A methionine lay among the acidic side chains of a helical surface on the target, a DUF2524 domain-containing protein from Paenibacillus larvae. This surface and a glutamate-rich tail formed the site for an antibody Fv.

Target sequence: MSAPVKTSTHIRVNALINEIKRIQQDIDCDQTEYEMHKREGNEELQKYFLAQCMAKKKVIERLTKNLNINLPEEE

Starting design: VH: EVQLVESGGGLVQPGGSLRLSCAASEFTISDYNMSWVRQAPGKGLEWVSVISRRGRTAYADSVKGRFTISRDNSKNTLYLQMNSLRAEDTGVYYCARIQLAALRYWGQGTLVTVSS VL: DIQMTQSPSSLSASVGDRVTITCQASQDVGNKLNWYQQKPGKAPKLLIFDATNLQTGVPSRFSASGSGTDFTFTISSLQPEDIATYYCHQGEELFATFGQGTRLEIK

Backbone model:
């Protein structure tokens, strides 16, 4: 995917890392929703949140692996 | 740095109540799943409760119906209300922040002793 | 719920020894297996997450491997400051479960 030809063609590393962390937070939340709906027997929402969780994990994997990004721990 | 500070532990008689607090700094508590974990003297770690970012809660069977996890986002603080306390609830109570299914940040713990 | 069985329950070793601790899950947890160190009187500290990844600041003598149900934690050369109790923890399901712990002492 090419960078857009606009006012900037570069990304601040810290801004990218923060967005990845937010996606990781969403994964934790989706995982919790999946587990709770599984225990409640709500199969429709269980399936939905499992798919959400898996999709976001795949996005993180592609970003970190393909861009050689090592996520630092929070200071 | 990320910090979690528990308070509110103490000595209480069986059947009594106690509220634990966990003050968070350097992060917004409502952005994360948060957990309480306890440890009886000389024993291992036991999960107690979790509250999700969306406010959904779950409890270990041993405390269900007696303990309530909650948070006050305006004070950036997690709580554990403990009612109908029993001797087996004695231990150090830790709060922890969950990130990618790991308990990455822990408080120092607060001691709860249930004894007649 | 997923049960975690940790072995051995206690271990005594000399400085410089290779130390191995195992953890077995009653169900497949994929790679969602974490390892914590707890020194006496202190809170637990995350050492290893997602089965194999070292937390930032953790010395390289610590390592871990495994997936599914069988996991191994290794200290390649034991140091005096490694005296602690070590716990495995599954993060696959909501009800976090810990192993019983392994108390490590120096001879």

All structures and binding effects were computed, and experiments might show otherwise. Binder residues are marked HC (heavy chain) or LC (light chain) and numbered sequentially along each chain; unmarked residues are the target's. Each design was made from, and compared with, the best so far, termed the reference.

## Design 1: LC F95I

LC Phe95 rested against the target's Arg39. With F95I in place, predicted binding stayed about level, and the reference stood. Isoleucine kept that contact, suggesting that the aromatic ring was dispensable.

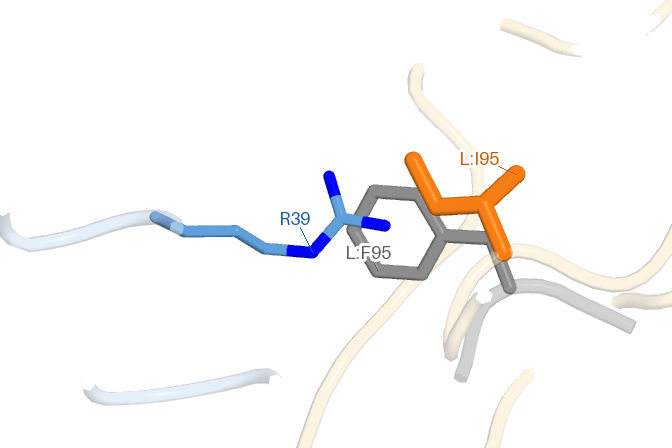
LC F95I beside Arg39, with the old side chain gray, the new one orange and target residues blue. Each close-up shows one of several predicted models, with close polar atoms joined by dashes; only those that persist from model to model count as bonds in the text.

## Design 2: LC Q55R

LC Gln55 hydrogen-bonded to Glu73 in the tail. Were Q55R adopted, the target was expected to be held more tightly, and this design became the reference. Arginine formed a salt bridge with Glu74, while HC Tyr32 and HC Arg97 gained contacts with Glu75. Positive charge probably suited this run of carboxylates.

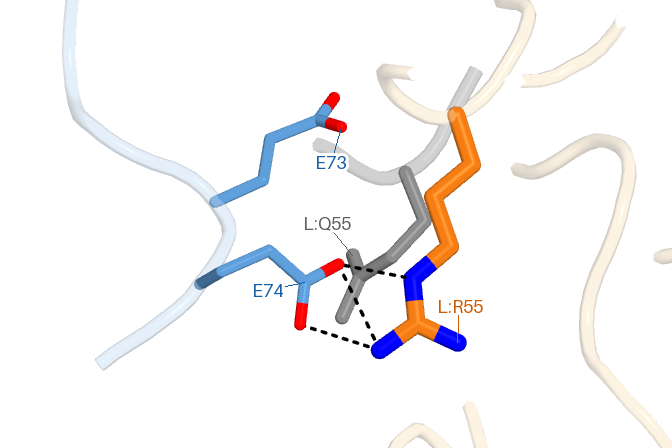
LC Q55R with Glu73 and Glu74.

## Design 3: HC L100Y, LC L54M

HC Leu100 lay against Gln24 and bonded through its backbone to Asp28; LC Leu54 grazed Glu73. The prediction for the pair: a worse binder, which was set aside. The complex could not be placed reliably, so contacts offered no explanation.

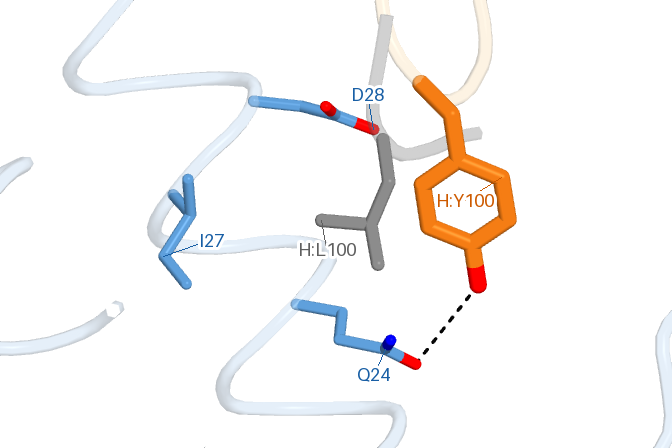
HC L100Y with Gln24, Ile27 and Asp28.

## Design 4: HC S52T, HC A101Q

HC Ser52 sat against Thr32, and HC Ala101 brushed Asp28. In the presence of both mutations, modelled binding appeared enhanced, and both were kept. Threonine preserved the Thr32 contact, while glutamine reached Gln31 and made a backbone hydrogen bond to Asp28. Either larger side chain may have fitted the helix more closely.

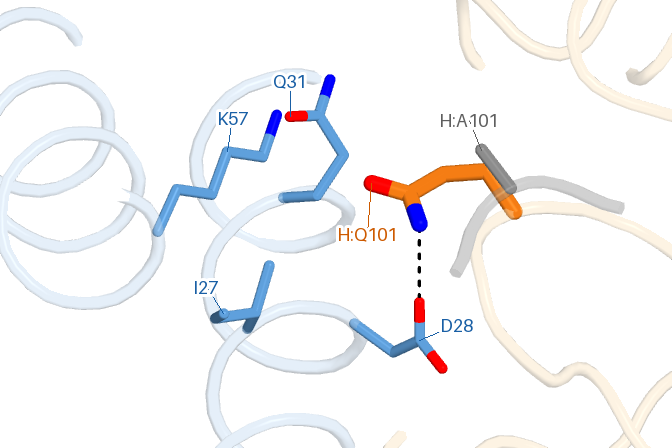
HC A101Q with Ile27, Asp28, Gln31 and Lys57.

## Design 5: HC Y105T, LC E92K

HC Tyr105 hydrogen-bonded to Glu74 and the Glu75 backbone; LC Glu92 skirted Gln31 and Glu35. For this variant, binding was predicted to deteriorate, and the reference stood. Lysine remained peripheral, threonine made no lasting contact, and other bonds to Glu75 disappeared. Threonine was perhaps too short to reach the tail.

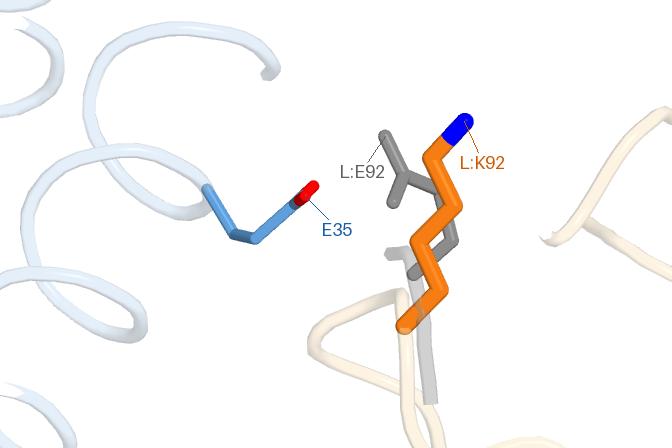
LC E92K beside Glu35.

## Design 6: HC D31Q, HC N33W

HC Asp31 scarcely met Gln25, whereas HC Asn33 hydrogen-bonded to Thr32 and the Asp28 backbone. Swapped into the reference, these mutations severely impaired computed binding and were discarded. No dependable structure emerged, so crowding of the helix by tryptophan remained a conjecture.

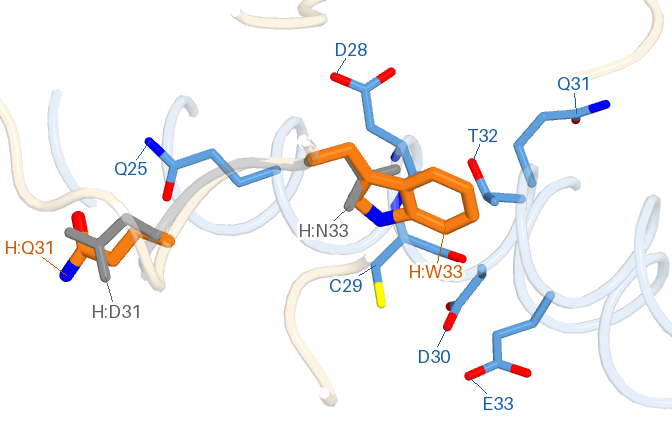
HC N33W and HC D31Q laid onto the earlier pose, near Gln25, Asp28 and Thr32.

## Design 7: HC Y32Q, LC R55G

HC Tyr32 hydrogen-bonded to Gln25 and Glu75, and LC Arg55 paired with Glu74. With both mutations in place, predicted binding fell, and neither was kept. Glutamine bonded only to Gln25 and glycine merely grazed Glu73, so both probably loosened the hold on the tail.

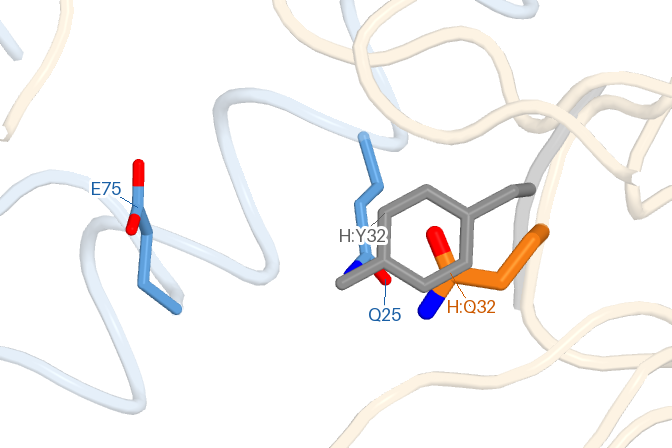
HC Y32Q with Gln25 and Glu75.

## Design 8: LC R55V, LC E93T

LC Arg55 and LC Glu93 formed salt bridges with Glu74 and Lys38, respectively. Were these mutations adopted, the target was expected to be held more weakly, so the reference stood. Valine brushed Glu73 and threonine leaned on Glu35, apparently poor substitutes for complementary charges.

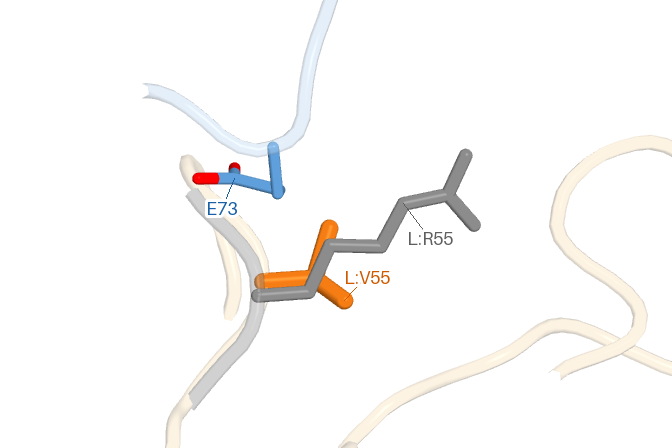
LC R55V near Glu73, with the old binder laid onto the new pose.

## Design 9: HC R97H, HC Y105R

HC Arg97 paired with Glu75, while HC Tyr105 bonded to Glu74 and the Glu75 backbone. The computed result: a worse binder, not carried forward. Histidine had no stable contact, and the new arginine hardly reached either glutamate. Placement of charge seemed to matter, beyond mere proximity to the tail.

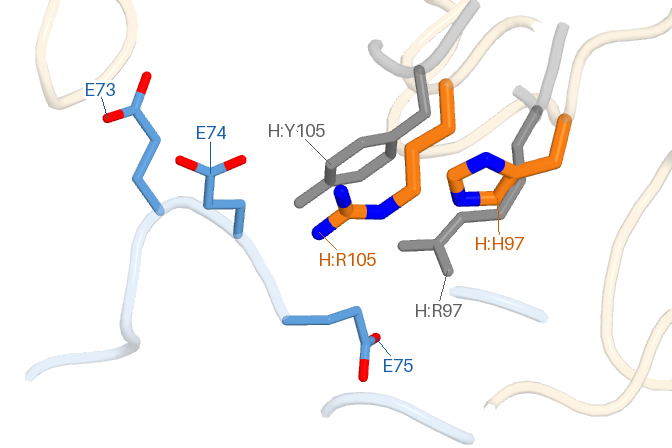
HC Y105R and HC R97H with Glu73, Glu74 and Glu75.

## Design 10: HC R56S, LC K32Y

HC Arg56 formed salt bridges with Glu33 and Glu40 and touched Met36 and His37; LC Lys32 lay near Lys57. In the presence of both mutations, modelled binding appeared enhanced, giving a new reference. Serine retained Met36 and hydrogen-bonded to Glu33, as HC Thr52 now did, while tyrosine brushed Gln31. Relief of lysine–lysine repulsion, or a closer fit at the helix, may have outweighed the lost bridges.

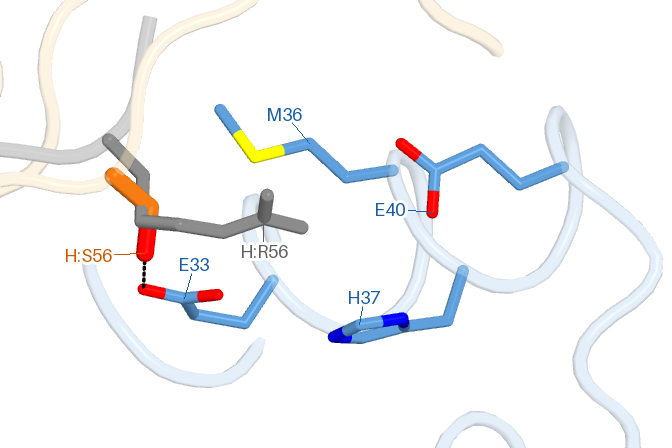
HC R56S with Glu33, Met36, His37 and Glu40.

## Design 11: LC F95P, LC A96Y

LC Phe95 rested on Arg39, and LC Ala96 had no persistent partner. For this variant, binding was predicted to improve, and both mutations were retained. Proline only grazed Arg39, but tyrosine lay against Glu35 and hydrogen-bonded to it and Thr32. Its reach and hydroxyl plausibly helped, although proline may also have shaped the loop.

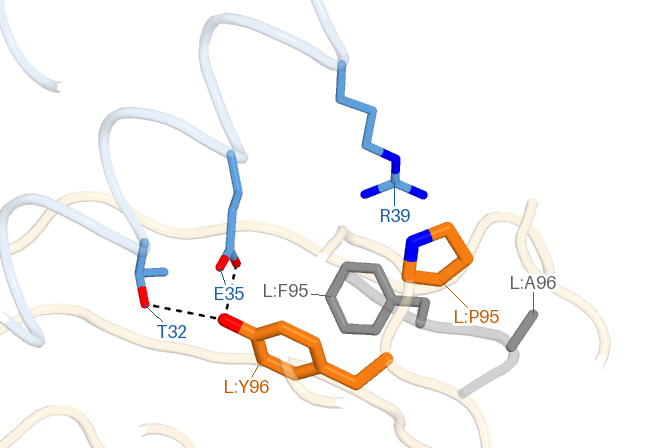
LC A96Y and LC F95P near Thr32, Glu35 and Arg39, with the old binder laid onto the new pose.

## Design 12: HC T52S, LC R55Q

HC Thr52 contacted Thr32, Glu33 and Met36, and LC Arg55 paired with Glu74. Swapped into the reference, these reversions impaired predicted binding and were dropped. Serine kept only the Glu33 hydrogen bond, and glutamine scarcely reached Glu73. Losing the methyl group, the charge or both probably accounted for the decline.

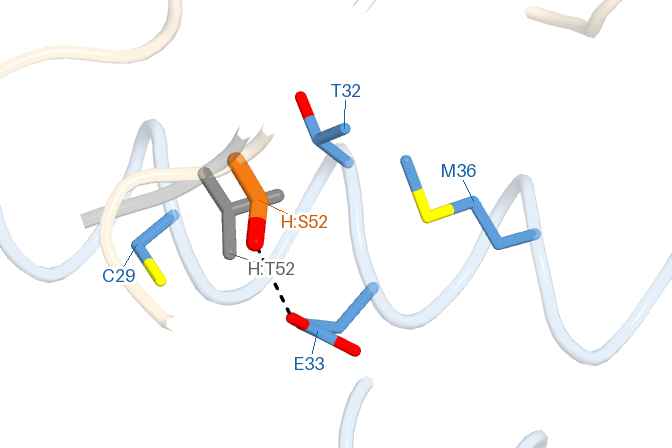
HC T52S with Cys29, Thr32, Glu33 and Met36.

## Design 13: HC R53W, LC E93M

HC Arg53 lay across Gln25 and Cys29 and paired with Asp26; LC Glu93 paired with Lys38. With these mutations in place, computed binding fell, leaving the reference unchanged. Tryptophan touched Asp26, Cys29 and the Gln25 backbone, while methionine skimmed Glu35 and Lys38. The new contacts apparently could not offset the lost salt bridges, including that between HC Arg54 and Glu33.

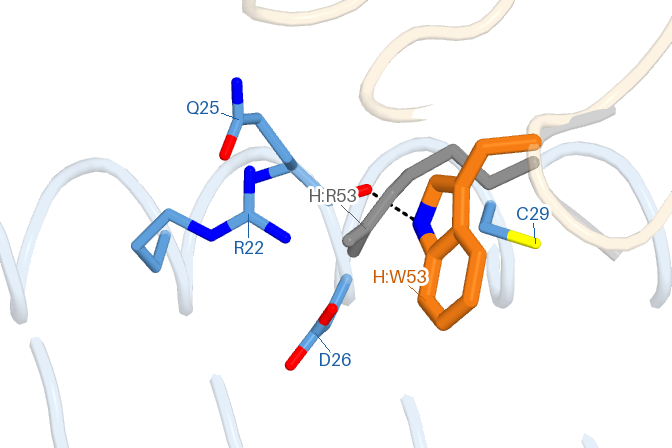
HC R53W with Arg22, Gln25, Asp26 and Cys29.

## Design 14: HC R104F

HC Arg104 formed a salt bridge with Glu74. Were R104F adopted, the target was expected to be held about equally tightly, and the reference stood. Phenylalanine settled against Glu73, whose backbone gained a hydrogen bond from HC Gln99, perhaps compensating for the bridge.

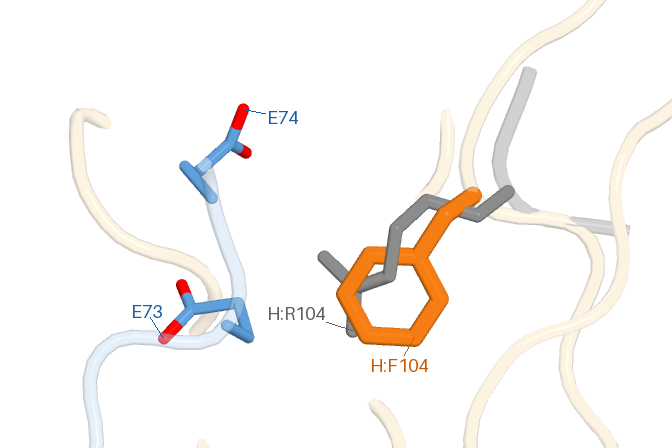
HC R104F with Glu73 and Glu74.

## Design 15: HC R54H, LC F49A

HC Arg54 paired with Glu33 and touched Cys29 and the target's Phe49; LC Phe49, in the framework, rested on Glu73. The prediction: a worse binder, which was rejected. Histidine still met Cys29 and Glu33 but lost the bridge and the target's Phe49, while alanine left Glu73. Either shortening could have been responsible.

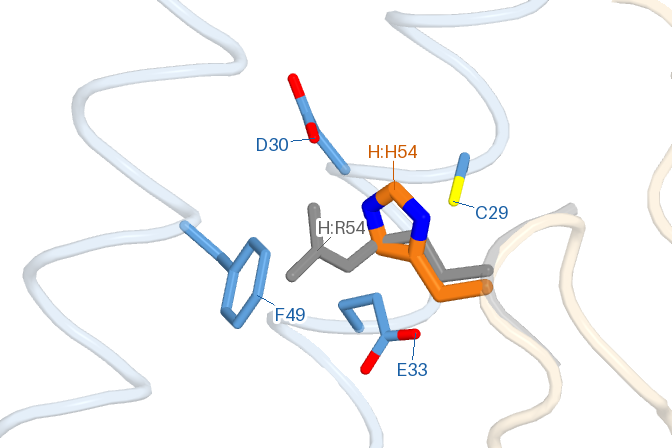
HC R54H with the target's Cys29, Asp30, Glu33 and Phe49.

## Design 16: HC Y105F, LC E92Q

HC Tyr105 hydrogen-bonded to Glu74, and LC Glu92 lightly touched Gln31 and Glu35. In the presence of both mutations, modelled binding appeared essentially unaffected, and neither was adopted. Phenylalanine lay against Glu74, and the glutamine backbone bonded to Gln31. The tyrosine's ring may thus have mattered more than its hydroxyl.

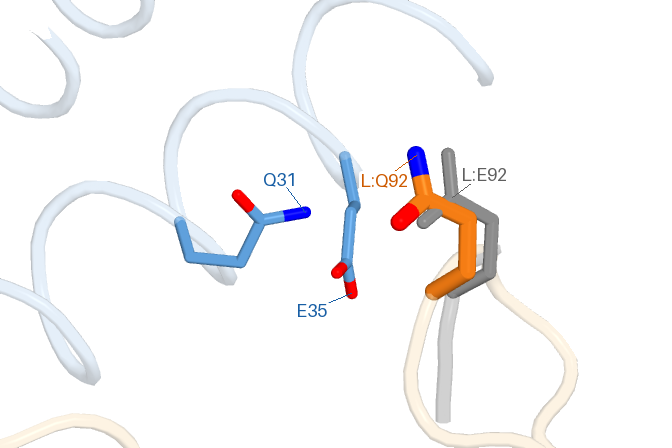
LC E92Q with Gln31 and Glu35.

## The resulting interface

Design 11 was the best overall, with far better predicted binding than the start. It carried HC S52T, R56S and A101Q, and LC K32Y, Q55R, F95P and A96Y.

Final sequence: VH: EVQLVESGGGLVQPGGSLRLSCAASEFTISDYNMSWVRQAPGKGLEWVSVITRRGSTAYADSVKGRFTISRDNSKNTLYLQMNSLRAEDTGVYYCARIQLQALRYWGQGTLVTVSS VL: DIQMTQSPSSLSASVGDRVTITCQASQDVGNYLNWYQQKPGKAPKLLIFDATNLRTGVPSRFSASGSGTDFTFTISSLQPEDIATYYCHQGEELPYTFGQGTRLEIK

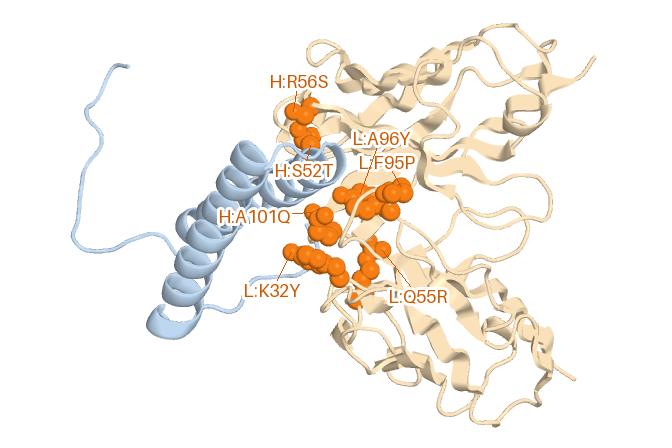
The final complex, with the target pale blue, the binder pale orange and side chains differing from the start as orange spheres.

At the acidic tail, the predictions favored well-placed positive charge, most clearly LC Arg55 at Glu74. Paired mutations, which left individual contributions uncertain, also supported HC Arg97 and HC Tyr32 at Glu75 and an aromatic ring at HC position 105. HC position 104 tolerated losing its charge.

Along the helix, again on paired evidence, they favored HC Arg53 and HC Arg54 opposite Asp26 and Glu33, and small polar residues at HC positions 33, 52 and 56 beside the stretch from Asp28 to Met36. Longer hydrogen-bonding side chains, HC Gln101 and LC Tyr96, suited Glu35, while LC Glu93 complemented Lys38 and neutral LC Tyr32 met Lys57. The predictions argued against bulk at HC position 33, positive charge beside Lys57, and trading the helix's salt bridges for hydrophobic contact or shortening the side chains that reached the tail.